# Tuning a minibinder against a PIN family toxin

The target is a PIN family toxin component of a toxin-antitoxin system from an Anaerolineae bacterium.

Target sequence: MPTAVIDLTEMVRMAMQGPKRSLLFKAWESRAFVWITSEKIVAEFIEVAHRPKLQRMIRPLVLDAVVEAIRINSRFVTPAAKFPPCRDPKDNIIIATAVAAQSDFIVTSDNDMLDDEALSLALSEYHIRAILPSEFLDLL

Starting binder: SKEKLQEKVEELKEKIDSLGMDDDDYDEFMEMKFETEDAIDNDDEEAFDLLEDFVTAFIVWLMDD

The predicted pose of the binder on its target:
């Protein structure tokens, strides 16, 4: 069963769509993959979801349900202290979590992760692949 | 289906219109909207990917302070 860390943008997308409409959330709910995360990722997700622009886009009850599902049903790890650097430091927590868990994938739409050749090479040495959500879903 | 893809485009447009954004950001989103709609109308196999790119750009904008 594939293991994946999901980046913040994709977590926000899930919360905006809701559990019924998010294909990635539905795949997870059907146990098609193991969602790996960390307390730091979840805390940042909650902080971002409460920003003014996003509060209007995410229903509070949906946010609560998504966070509760993640806390109950995902696999939590402590982020690694050493990991390959990313050009955007906001992605460091995602990479550090994937390295700590030795996850198969990082599910992301971020071109800084997808198109950075040095990062992709470093991640491949950990057997980690950064992958678009649509490509990840096709593998399942 | 074309109808479901177009419905999602209209939902996204409504969300964009509900927010205050500067003219440059709005114009950029409208260019993405038109490109996506053109792909939908022409049954272009890239239509789904263009819609996903459009949604992603909007989410990144929402997350940026």

The target's site combines nonpolar side chains (L8, V12, M16, V48, L54, M57) with basic ones (R13, R21, R51, K53, R56). The 65-residue binder meets it mainly through I59, W61, L62 and M63 on its third helix, helped by its tail, first helix and first loop. All structures and binding effects described here come from prediction, not experiment.

## Candidate 1: L19F/D65N

In the starting binder, loop residue L19 rests on target R56 and M57, and terminal D65 lies against target R51. The predicted effect is positive, making this the best design so far.

F19 also reaches target K53, and N65 forms a backbone hydrogen bond with that lysine, while binder W61 and D64 lose theirs. The larger ring may cover more surface, though either mutation could explain the gain.

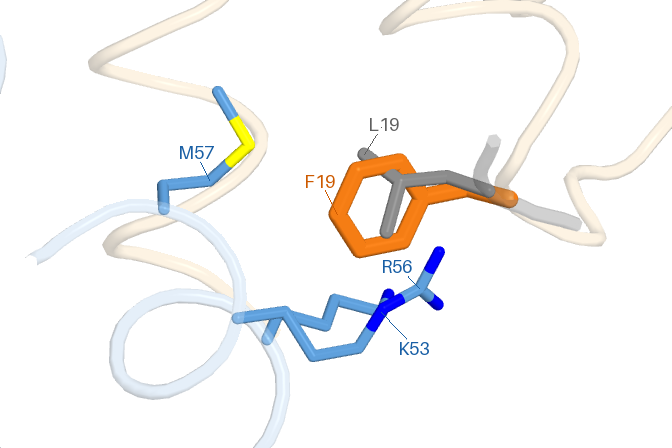
L19F beside target K53, R56 and M57, with the old side chain gray, the new one orange and target residues blue. These views use one predicted model apiece and draw its polar contacts as dashes; only those that persist from model to model count as bonds in the text.

## Candidate 2: F19M/M63Q

Binder F19 covers target K53, R56 and M57, while M63 nestles among target L8, T9, V12 and V48. The pair is predicted to be very damaging and is dropped.

M19 loses target R56. Q63 hydrogen-bonds to target T9 but leaves L8 and V12, suggesting that a polar amide is a poor substitute in this greasy pocket.

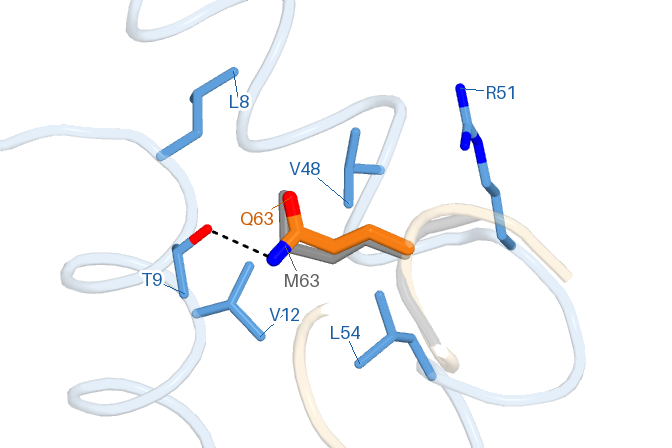
M63Q among target L8, T9, V12, V48, R51 and L54.

## Candidate 3: K15N/L62F/M63Y

Binder K15, on the first helix, touches target M57. L62 sits against target M16, K53, L54 and M57, next to M63 in its pocket. The result is far inferior by the score, so candidate 1 stays.

No reliable binding arrangement emerges. Two adjacent aromatic rings may be too bulky, but that remains a guess.

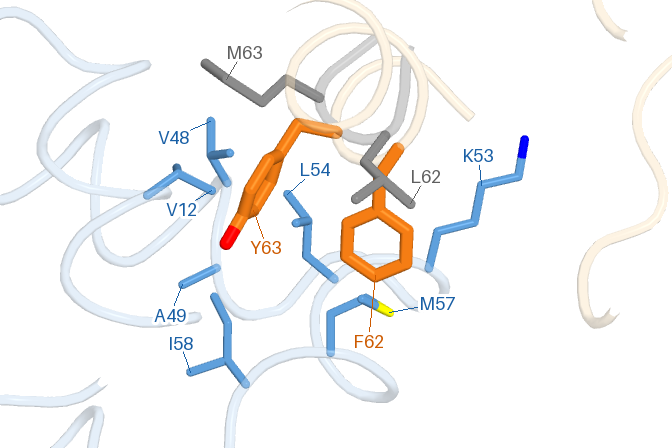
L62F and M63Y laid onto the earlier pose, near target V12, V48, K53, L54 and M57.

## Candidate 4: E52Y/L62W/N65E

On the binder's third helix, E52 grazes target R13 and L62 fills its nonpolar patch. N65 has its backbone bond to target K53. The predicted effect is strongly negative, and none is kept.

The binder's placement is again uncertain. Tryptophan may overfill the leucine's space, although the other mutations could contribute.

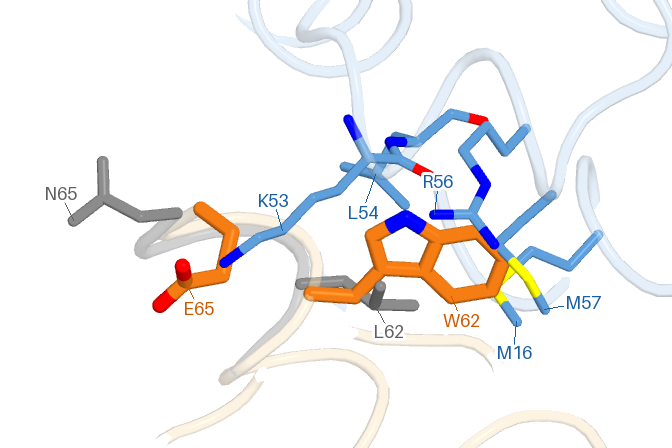
L62W and N65E superimposed on the earlier pose, with target M16, K53, L54, R56 and M57.

## Candidate 5: T56V/D64Q

Binder T56, on the third helix, hydrogen-bonds to target R13, and D64 in the tail forms a salt bridge with target K90. This combination is predicted to be advantageous and becomes the best design so far.

V56 settles against target S109, while Q64 only brushes R51. Binder E52 gains a salt bridge with target R13, perhaps because removing the threonine hydroxyl frees the arginine for a charged partner.

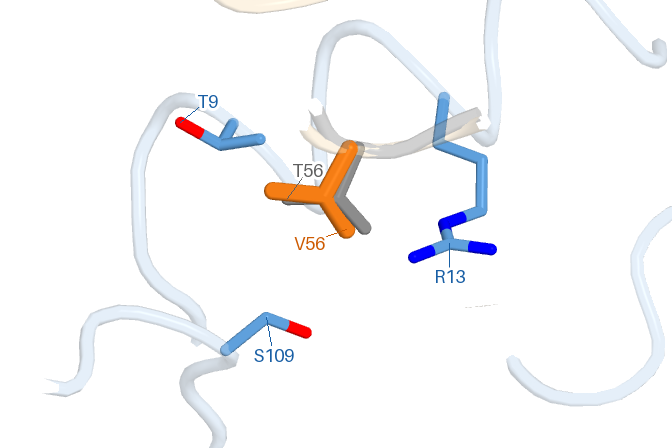
T56V with target T9, R13 and S109.

## Candidate 6: L62I/Q64D

Binder L62 spans target M16, K53, L54 and M57, whereas Q64 hardly meets R51. By the score, the variant is much inferior, and candidate 5 stands.

I62 keeps target K53 and L54 but loses both methionines, and D64 finds no lasting partner. Aspartate occupied position 64 in earlier best designs, so suspicion falls on isoleucine, which branches closer to the backbone than leucine.

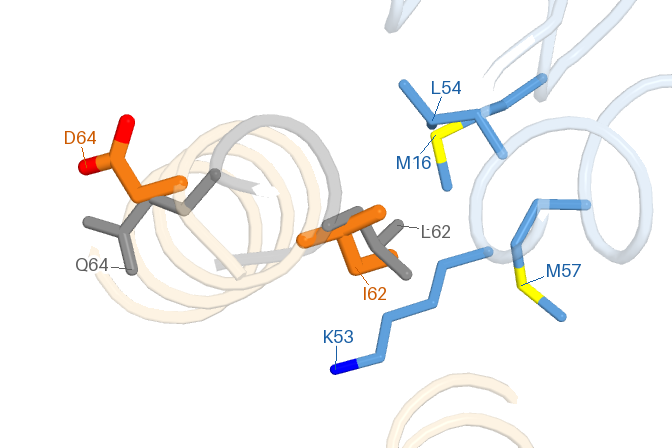
L62I and Q64D, shown with target M16, K53, L54 and M57.

## Candidate 7: V55A/M63R

Binder V55, on the third helix, skims target R13, and M63 occupies the pocket by target L8 and V12. These mutations are predicted to be highly damaging and are discarded.

The model cannot place the binder confidently. Burying a charge in a nonpolar pocket is a plausible cause.

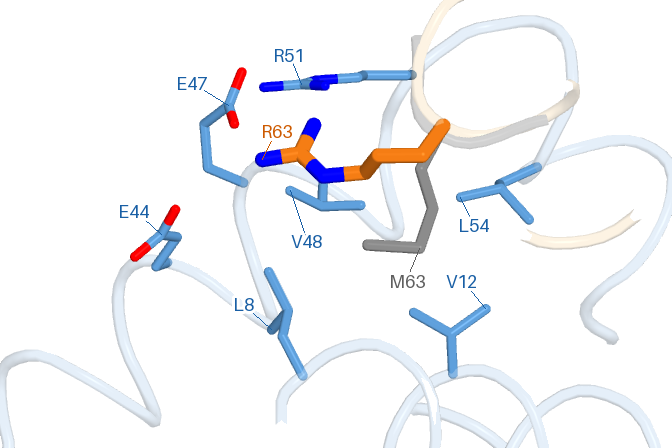
M63R overlaid on the earlier pose, among target L8, V12, E44, E47, V48, R51 and L54.

## Candidate 8: I59R/M63P

Binder I59 lies across target T9, V12, R13 and M16, one helical turn before M63 and its pocket. The predicted effect is sharply negative, leaving candidate 5 in place.

No dependable complex results. Arginine would bring positive charge close to target R13, and proline could distort the helix while vacating much of the pocket.

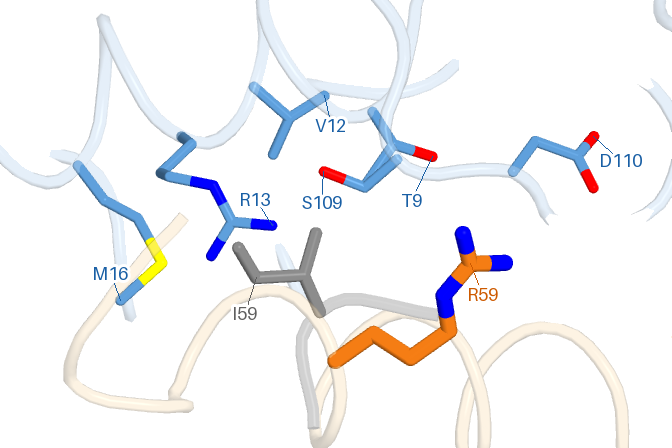
I59R near target T9, V12, R13, M16, S109 and D110.

## Candidate 9: K15Q/S18G/V60R

On the binder's first helix, K15 touches target M57 and S18 hydrogen-bonds to target R56. V60, on the third, just reaches target T9. The variant is superior by the score and takes over as the best design so far.

R60 forms a salt bridge with target D110, and binder N65 gains a hydrogen bond to target R51. Q15 retains its contact, and G18 keeps the backbone bond, which needs no side chain. The new charge pair is an appealing explanation, though it is not tested alone.

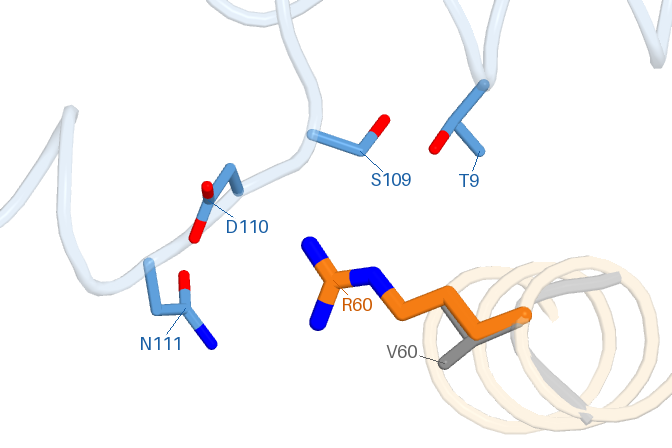
V60R beside target T9, S109, D110 and N111.

## Candidate 10: F19D/V56E

Binder F19 rests on target K53, R56 and M57, and V56 on target S109. The exchange is predicted to be severely damaging, so candidate 9 remains.

Both acids gain salt bridges, D19 with target R56 and E56 with target R13. However, the ring's packing disappears, E56 approaches the target's acidic D7 and E10, and binder G18 and W61 lose backbone bonds. These costs probably outweigh the new pairs.

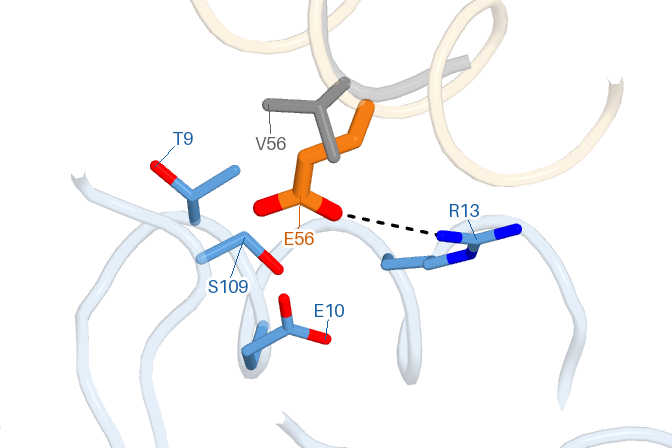
V56E with target T9, E10, R13 and S109.

## Candidate 11: E14R/M32L

Neither binder E14, on the first helix, nor M32, on the second, consistently touches the target. The pair is predicted to be tolerated, without a gain, and is not adopted.

The replacements also stay clear, which likely explains why even a charge reversal matters little.

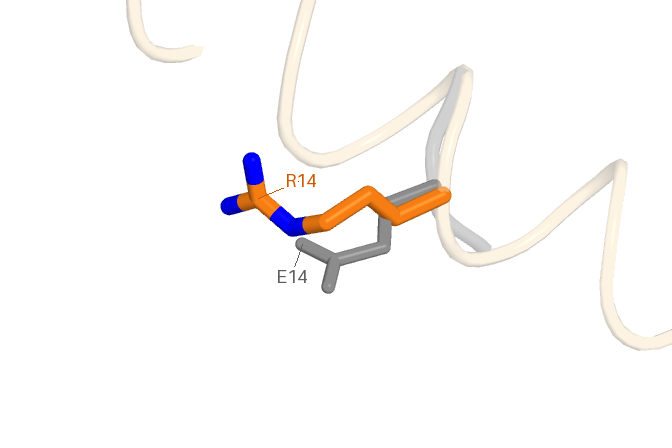
E14R, with no target residue near enough to draw.

## Candidate 12: K8G/D24A

Binder K8 and D24, on the first and second helices, have no regular target partners. The predicted effect is neutral, and candidate 9 stays.

G8 and A24 make no lasting contacts either, so these two charges appear dispensable.

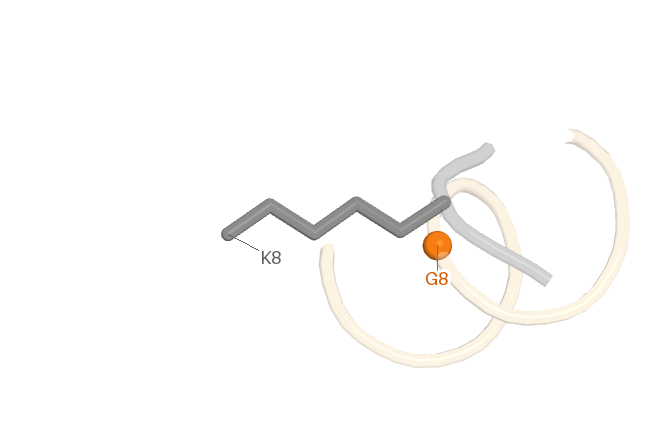
K8G, too far from the target for any of its residues to appear.

## Candidate 13: M32L/T36A

Binder M32 and T36 both sit on the second helix, off the interface. The variant is about level by the score and is set aside.

Neither new side chain engages the target, consistent with this helix serving mainly as scaffold.

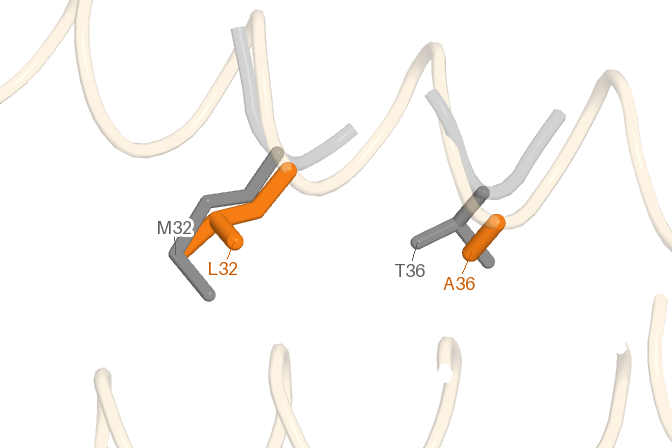
M32L and T36A, with no target residue in drawing range.

## Candidate 14: F58I/Q64E

Binder F58, on the third helix, lightly touches target M57, and Q64 skirts target R51 and K53. The predicted effect is heavily negative, and neither is retained.

I58 loses touch, while E64 only grazes target R51 and K90. Elsewhere, binder F19 loses target R56, F48 loses S134, and W61 loses its backbone bond to K53. F58 may brace neighboring residues, but its slight contact does not explain the drop.

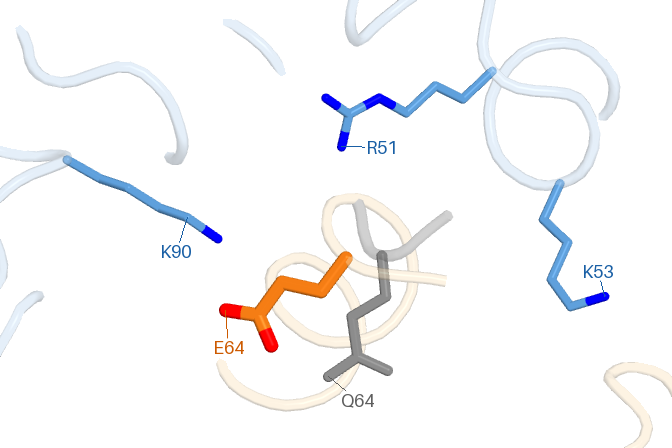
Q64E near target R51, K53 and K90.

## Candidate 15: R60K/N65A

Binder R60 pairs with target D110, and N65 hydrogen-bonds to target R51. Both changes together are predicted to be tolerated, with no advantage, so candidate 9 holds.

K60 preserves the salt bridge, whereas A65 barely meets the arginine. Either positive side chain seems to serve at 60, and the terminal hydrogen bond looks optional.

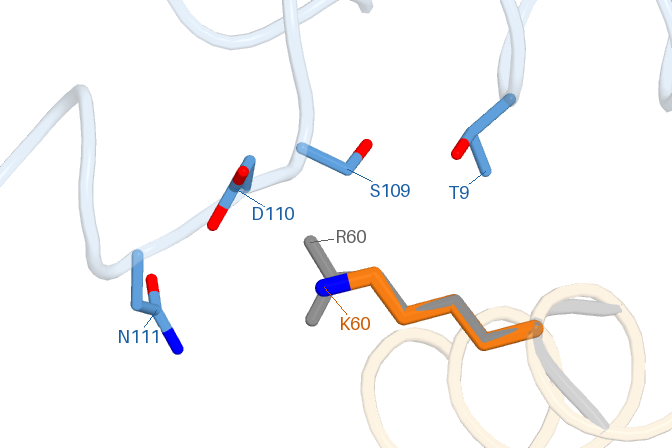
R60K beside target T9, S109, D110 and N111.

## Candidate 16: F48N/L62I

Binder F48, on the third helix, leans on target S134, and L62 reaches target M16, K53, L54 and M57. This design is far inferior by the score and is not kept.

N48 loses its contact, binder E52 nears the like-charged target E10, and W61 loses its backbone bond. I62 again misses both methionines, strengthening the case against it, though L62I is never tried alone.

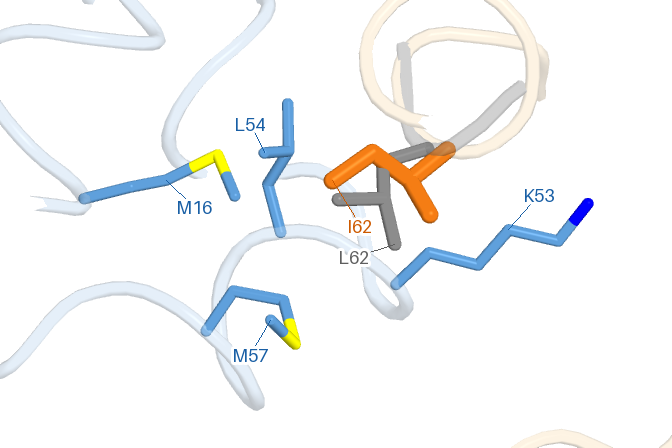
L62I with target M16, K53, L54 and M57.

## The resulting design

Candidate 9 is the best overall, carrying K15Q/S18G/L19F/T56V/V60R/D64Q/D65N. Its predicted binding is far better than the starting binder's, and its interface is modelled with confidence.

Final binder: SKEKLQEKVEELKEQIDGFGMDDDDYDEFMEMKFETEDAIDNDDEEAFDLLEDFVVAFIRWLMQN

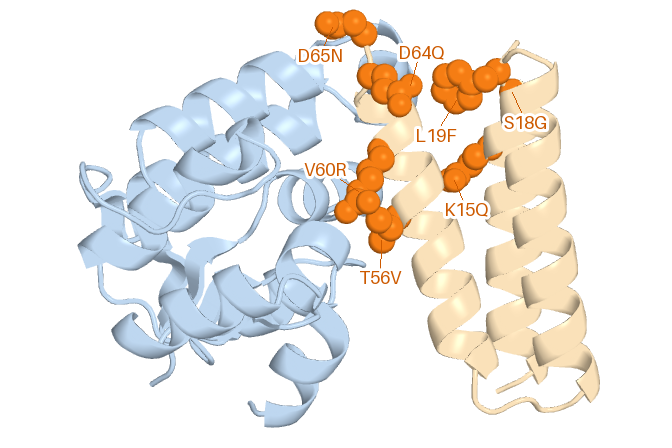
The final complex, with the target pale blue, the binder pale orange and mutated side chains as orange spheres.

## What this target wants

The predictions favor a closely fitted nonpolar core on the binder's third helix: I59 across target V12 and M16, L62 reaching M16 and M57, and M63 in the pocket formed by L8, V12, V48 and L54. Every candidate altering this trio fares much worse, always alongside other mutations.

Around that core, the favored binder has phenylalanine at 19 over target K53, R56 and M57, a small uncharged residue at 56, an acid at 52 for target R13, and arginine or lysine at 60 for target D110. Binder F48, F58 and W61 seem worth keeping, while 8, 14, 24, 32, 36 and 65 appear more forgiving.

The modelled results argue against aromatic bulk, polar groups, proline or a branch near the backbone at 62 or 63, and against charge at 59. They also discourage adding acids simply because the site is basic, especially where that sacrifices packing or approaches target D7 and E10.